The surface in question on human StAR-related lipid transfer protein 6 is built around a loop of mostly small or nonpolar residues. Helices lie alongside it, offering a mix of lysines, threonines and isoleucines. The binder being fitted to it is a nanobody, a single antibody domain with three variable loops, CDR1 to CDR3.

The target's sequence is: MDFKAIAQQTAQEVLGYNRDTSGWKVVKTSKKITVSSKASRKFHGNLYRVEGIIPESPAKLSDFLYQTGDRITWDKSLQVYNMVHRIDSDTFICHTITQSFAVGSISPRDFIDLVYIKRYEGNMNIISSKSVDFPEYPPSSNYIRGYNHPCGFVCSPMEENPAYSKLVMFVQTEMRGKLSPSIIEKTMPSNLVNFILNAKDGIKAHRTPSRRGFHHNSHS

The starting nanobody is: ELQLVESGGGLVQAGGSLTVSCAASGFSRNISEQGWSRQAPGKERELVAAIIGDDITFYADTVKGRFTISRDNAKNTLYLQMNSLKPEDTAMYYCAADVIDDGHGGSRFYIYWGQGTQVTVSG

The two are predicted to dock like this:
């Protein structure tokens, strides 16, 4: 399995989603966060686009989203987030386990995802992901193994203030198991708004950690 | 901590109506989703109705058109109006709430359950 080739292809698919302006239907706008969707070309379900402004530079935001050590402290949708294999400095495989959702009706899923970060011209940084087969982490009876089709984050400068980021997130998750599409369609937009709000809170908390060691921003 | 107390269950004749209520106290902010689940003897718990996000409602196919979920935010009370009841609706009805714990290190999604209220539909 050539994970690097898969990662590079996945990044190109996410770039394609970011450039595609056609067919998106707004399904929720809340707290200046916009969720749009259209039918997925990968599975019977939706591709979601979530957009919001984060008061942090694209480089710092993308590094924050790529870093694994703090993910569980701010991403309230997850029980578990573990890097299980590192391929190189820009590429790893993670195992995630979600919380239950929809008042217990969507039981936890687990995922084995290839994650890749790439920097582009114009201070645009992309973190892309896709589920992969990884024999060391086969499906277990404890969780329904879900599948993430190409997805990720696009971090780019905000037009009016390039020190801030426009964050666009693409989500294309096949939950599997016996679920009504209706419950997923009703729950996903709010969960995606909450993800952006939690990421915003998380990066804010990251800037004001314990003050014991780091407190200057440009001192040489 | 959040506490959920159901009331309004009882015995009702088939075709009849009943409202069950769920009062929330010991408030924790950021209730994200609320709903009603039921468990019949020998069966697994199933979601019956939910309020998702601000105003989006979900109903199981077996109750659509007969049951109505609503919330009184001033009283912190969730309701389930059940009409055209059938013997198959006989179950213990549980109130549930998804709560995001804010302000503590380490994020947690907590689901809180009430103790349940029995609904029995005869005939």

Residues are numbered sequentially along each chain, not by an antibody scheme. All structures and binding outcomes here are computational estimates, and none has been measured. Each variant makes one or two swaps in the baseline, the best design so far. At first that is the starting nanobody, which has no reliably predicted position on the target.

The first variant pairs I56Q, which makes a CDR2 side chain polar, with A96W, which puts a bulky ring at the base of CDR3. Neither old residue has contacts we can trust. Predicted affinity falls, and both swaps are dropped. The nanobody still has no settled placement, so there is no interface to explain the loss.

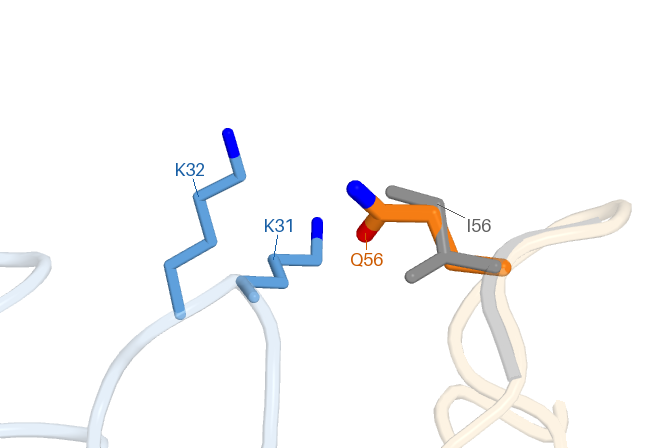
The I56Q swap near target K31 and K32, with the old binder laid onto the new pose, the old side chain in gray, the new one in orange and target residues in blue. Here and below, any dashes link polar atoms that lie close in one sampled model; a bond that most other predictions lack is treated as absent in the text.

Next, E33F replaces an acid in CDR1 with an aromatic ring, and A50I enlarges a small CDR2 residue. Again, the old residues have no dependable partners. Predicted affinity stays about level, and the baseline stands. Extra nonpolar bulk at these two sites is not enough to define how the proteins meet.

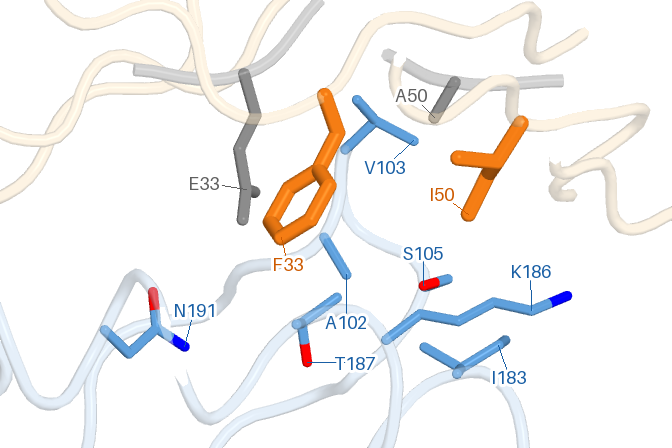
E33F and A50I, shown with target residues including A102, V103, I183 and T187.

Another variant trims side chains in the same unplaced baseline, with E33A in CDR1 and F58I in CDR2. There is little change in predicted affinity, and neither swap is kept. The docking remains uncertain, so this says little about what either residue would contribute to a formed interface.

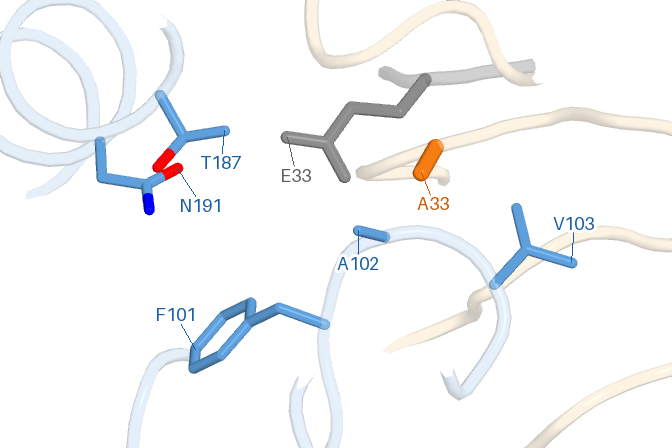
E33A beside target F101, A102, V103, T187 and N191.

A97L and I111F add bulk near the two ends of CDR3, where the old residues have no established contacts. This time predicted affinity falls, and the pair is discarded. Larger side chains might disturb how the loop sits against the nanobody's own body, but without a trustworthy complex that is only a guess.

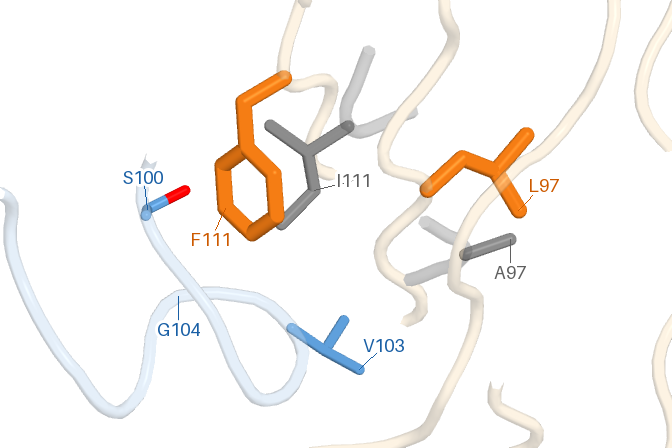
I111F and A97L with target S100, V103 and G104.

G35I gives a CDR1 glycine a branched side chain, while F109H makes a CDR3 ring more polar. What the originals touch is unknown. The result is a fall in predicted affinity, so the starting design stays. No clear binding arrangement emerges, and the blame cannot be assigned to either swap.

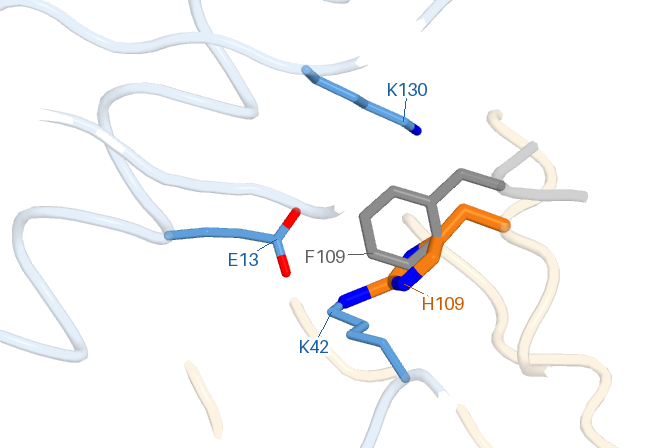
F109H with target E13, K42 and K130, the old binder overlaid on the new pose.

I100W comes alone, putting tryptophan in place of a CDR3 isoleucine that has no assigned partner. Predicted affinity hardly moves, and isoleucine stays. Tryptophan often anchors interfaces, but here the nanobody's placement is still unresolved.

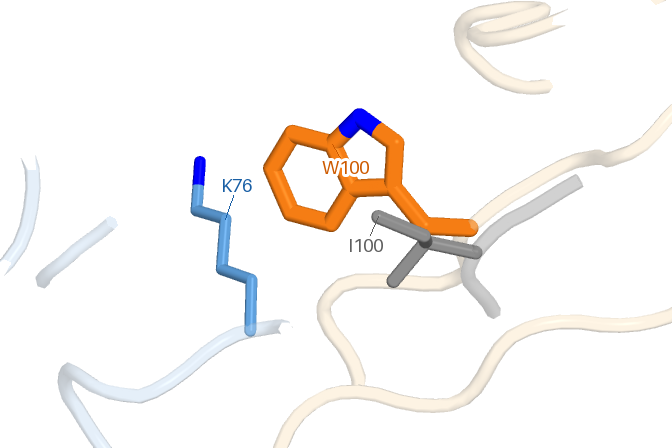
I100W near target K76, with the old binder superimposed on the new pose.

Two CDR2 residues, neither with reliable contacts, now become leucine through I52L and T57L. Predicted affinity rises sharply, and this variant becomes the baseline.

For the first time the nanobody has a well-defined position. Its L52 rests against A102 in the target's loop, and its L57 just grazes K186 on a target helix. Isoleucine and threonine both branch right beside the backbone, whereas leucine branches one carbon farther out. That change in shape may let CDR2 settle against the loop and helix. L52 has the more substantial contact, but the swaps arrive together and share the credit.

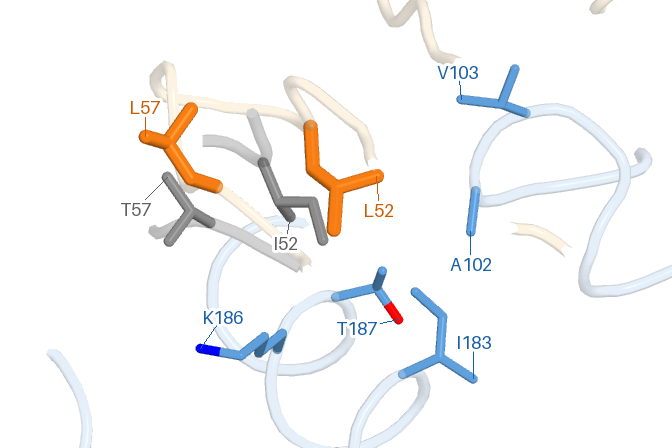
I52L and T57L with target A102, V103, I183, K186 and T187.

In CDR1, Q34 only brushes target V103, and Q34Y puts an aromatic ring in its place. Predicted affinity falls slightly, so glutamine is retained.

The tyrosine makes no more of V103 than glutamine did, and the nanobody shifts. Binder L52 and the backbone of L57 engage target K186, and binder H104 meets target L197. In exchange, binder E33 loses its hydrogen bond to the backbone of target A102, binder S107 leaves target K76, and binder F109 loses its backbone hydrogen bond to target Q99. The new contacts apparently do not quite repay the loosened hold on the target's loop.

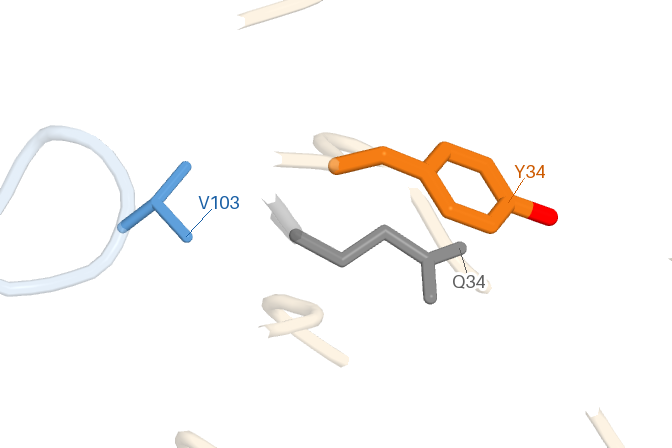
Q34Y next to target V103.

Binder S107, in CDR3, lies against target K76 and makes a backbone hydrogen bond to target Q99. With S107F, predicted affinity rises, and the swap is carried forward.

The phenylalanine keeps those interactions and also reaches target T73 and W74. A lysine has a long hydrocarbon stem beneath its charge, and a broad ring can probably cover that stem and its neighbors better than serine can. The gain comes even though binder F109 gives up its backbone bond to target Q99 and binder I111 eases away from target V103.

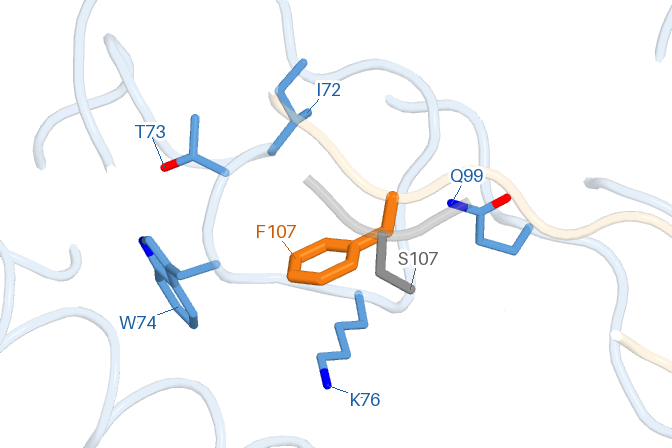
S107F among target I72, T73, W74, K76 and Q99.

A50V in CDR2 and G105Q in CDR3 enlarge two small residues. Binder A50 lightly touches target V103, and G105 skims target T73. Predicted affinity falls steeply, and both are rejected.

The nanobody no longer has a dependable position at all. Valine may crowd the target's loop, or CDR3 may need glycine's flexibility to make its turn, and this pair cannot separate the two possibilities. A light contact does not necessarily mean there is room to grow.

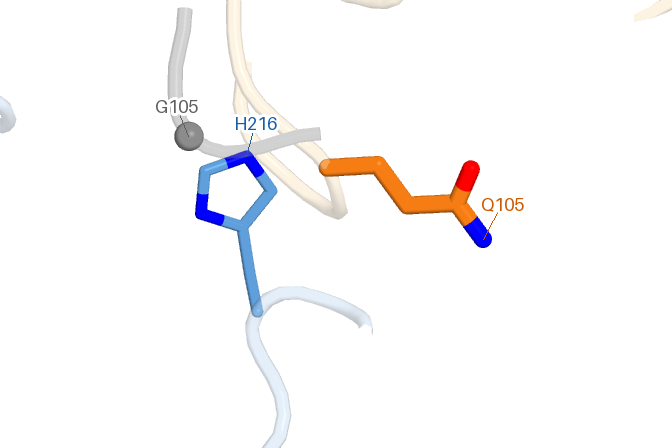
G105Q with target H216, the old binder laid over the new pose.

H104A removes the ring from a CDR3 histidine that has no consistent contact with the target. Predicted affinity is essentially unchanged, and the baseline keeps its histidine.

The alanine forms a backbone-to-backbone hydrogen bond with S220 at the very end of the target. Binder F107 trades target T73 for D75, and binder I111 returns to target V103. Chain ends are often mobile, which may be why the new bond brings no clear benefit.

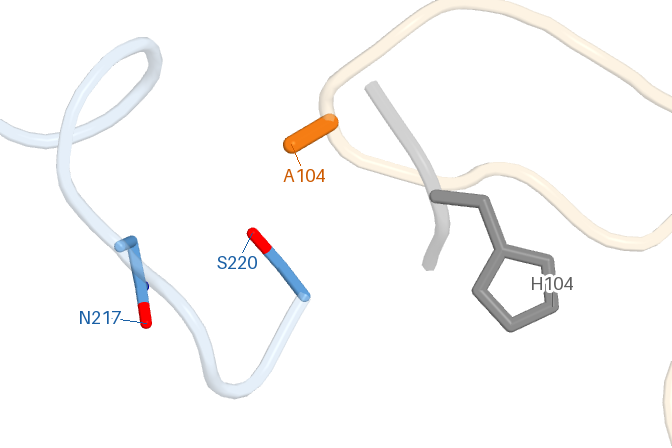
H104A with target N217 and S220.

Also in CDR3, D102R reverses the charge of a residue with no stable partner, and F109I replaces a ring that leans on target Q99. Together they raise predicted affinity and form the new baseline.

Binder I109 still lies against target Q99, restores the backbone hydrogen bond to it, and reaches target F101. Next door, binder R108 settles against target Q79 and hydrogen-bonds to its backbone. Binder L52 gains target T187, while F107 loses target W74. The smaller residue at 109 may let this stretch of CDR3 lie closer to the target. R102 finds no steady partner, but a longer-range effect of its charge cannot be excluded.

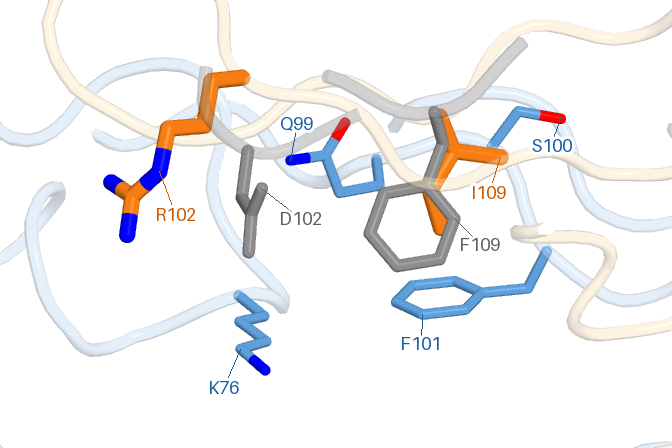
F109I and D102R with target K76, Q99, S100 and F101.

Back in CDR2, G53S adds a small polar side chain where glycine grazes target S190, and F58V shrinks a ring that sits on target I183. Predicted affinity holds roughly steady, and neither swap is adopted.

Plenty changes nonetheless. Binder S53 hydrogen-bonds to target N194, and V58 lies against target K186. Binder L47, D61 and D98 pick up target I183, S182 and V103, respectively. Meanwhile, binder L52 loses target A102 and I109 loses target F101. The gains, mostly along the helix, seem to be offset by losses on the loop.

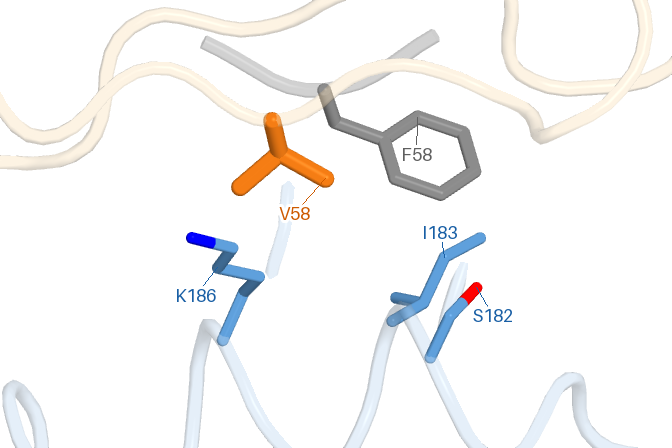
F58V beside target S182, I183 and K186.

F107E puts a negative charge on the CDR3 residue that rests against the positive target K76 and bonds through its backbone to target Q99. Predicted affinity falls, so phenylalanine remains.

Glutamate preserves both interactions, but no salt bridge to the lysine appears. Binder R108 exchanges its hydrogen bond to the backbone of target Q79 for another to the same residue. Binder L52 and I109 lose target T187 and F101, though binder F58 and I111 gain target K186 and G104. Since phenylalanine outperforms both serine and glutamate, this site probably rewards nonpolar coverage more than a polar or oppositely charged group.

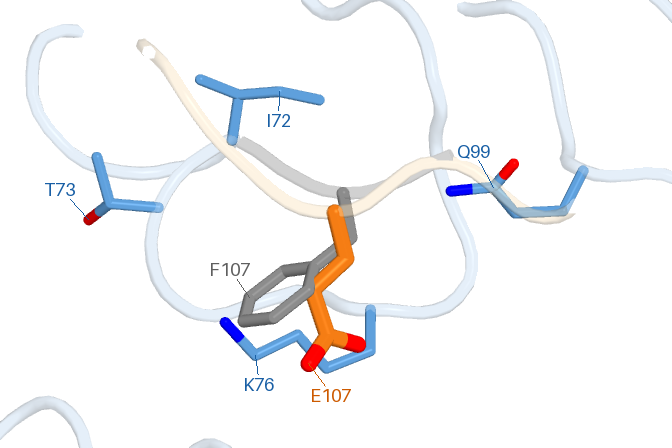
F107E with target I72, T73, K76 and Q99.

S32T adds a methyl group to a CDR1 residue with no lasting target contact. It comes with I111L, which reshapes a CDR3 residue that only skims target S100, V103 and G104. A slight rise in predicted affinity follows, and both are kept.

Binder L111 now packs against target V103, as do binder L47 and D98, and binder I100 meets target K76. Binder D54 loses a salt bridge to target K28, and I109 loses target F101. T32 remains without a regular partner, so a snugger fit around V103 is the likelier explanation, although the swaps are not tested apart.

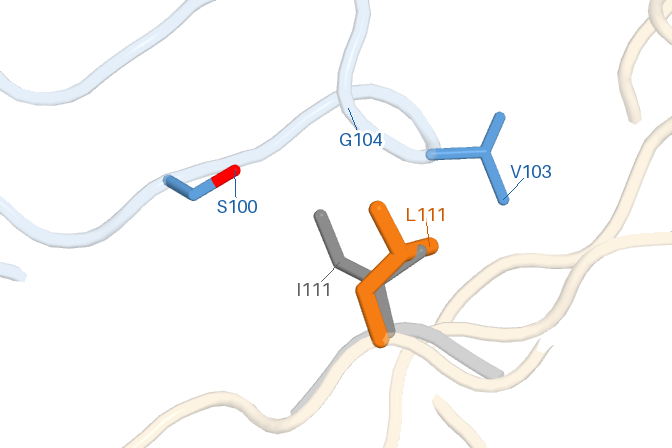
I111L with target S100, V103 and G104.

That variant is the best overall, with predicted affinity far above the start and a confidently modelled interface. It carries S32T, I52L, T57L, D102R, S107F, F109I and I111L.

Its sequence is: ELQLVESGGGLVQAGGSLTVSCAASGFSRNITEQGWSRQAPGKERELVAAILGDDILFYADTVKGRFTISRDNAKNTLYLQMNSLKPEDTAMYYCAADVIDRGHGGFRIYLYWGQGTQVTVSG

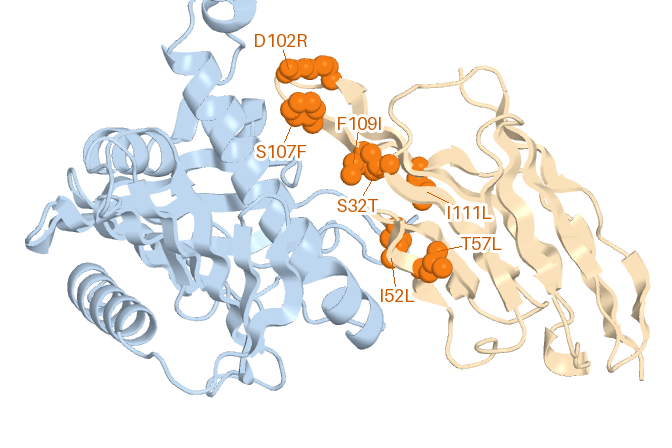
The whole final complex, with the target in pale blue, the binder in pale orange and side chains that differ from the start as orange spheres.

The predictions favor a binder that closes around the target's Q99 to S105 loop. Target V103 is the nonpolar center, surrounded by binder L47, A96, D98 and L111. The loop's backbone takes polar partners, with binder E33 hydrogen-bonding to target A102 and binder D98 to target V103. Target Q99 is held by the backbone of binder residues 107 and 109.

On one flank, the favored design has an aromatic ring at binder position 107 to cover target K76, a medium-sized aliphatic residue at 109, and R108 reaching target Q79. On the other, it has leucine at 52 bridging target A102 and T187, introduced together with leucine at 57, while nonpolar I56 and F58 rest on target K186 and I183. Acidic residues complete the interface, with binder D54 hydrogen-bonding to target S190 and framework E44 forming a salt bridge with target K178.

The predictions disfavor glutamate at binder position 107, tyrosine at 34 mildly, and the joint enlargement of A50 and G105 strongly. Binder R102 sits near the like charge of target R212, so it should not be read as a requirement. Overall, they favor well-shaped nonpolar side chains that preserve the hold on the loop and its backbone hydrogen bonds, and they give little reward for new contacts made at that loop's expense.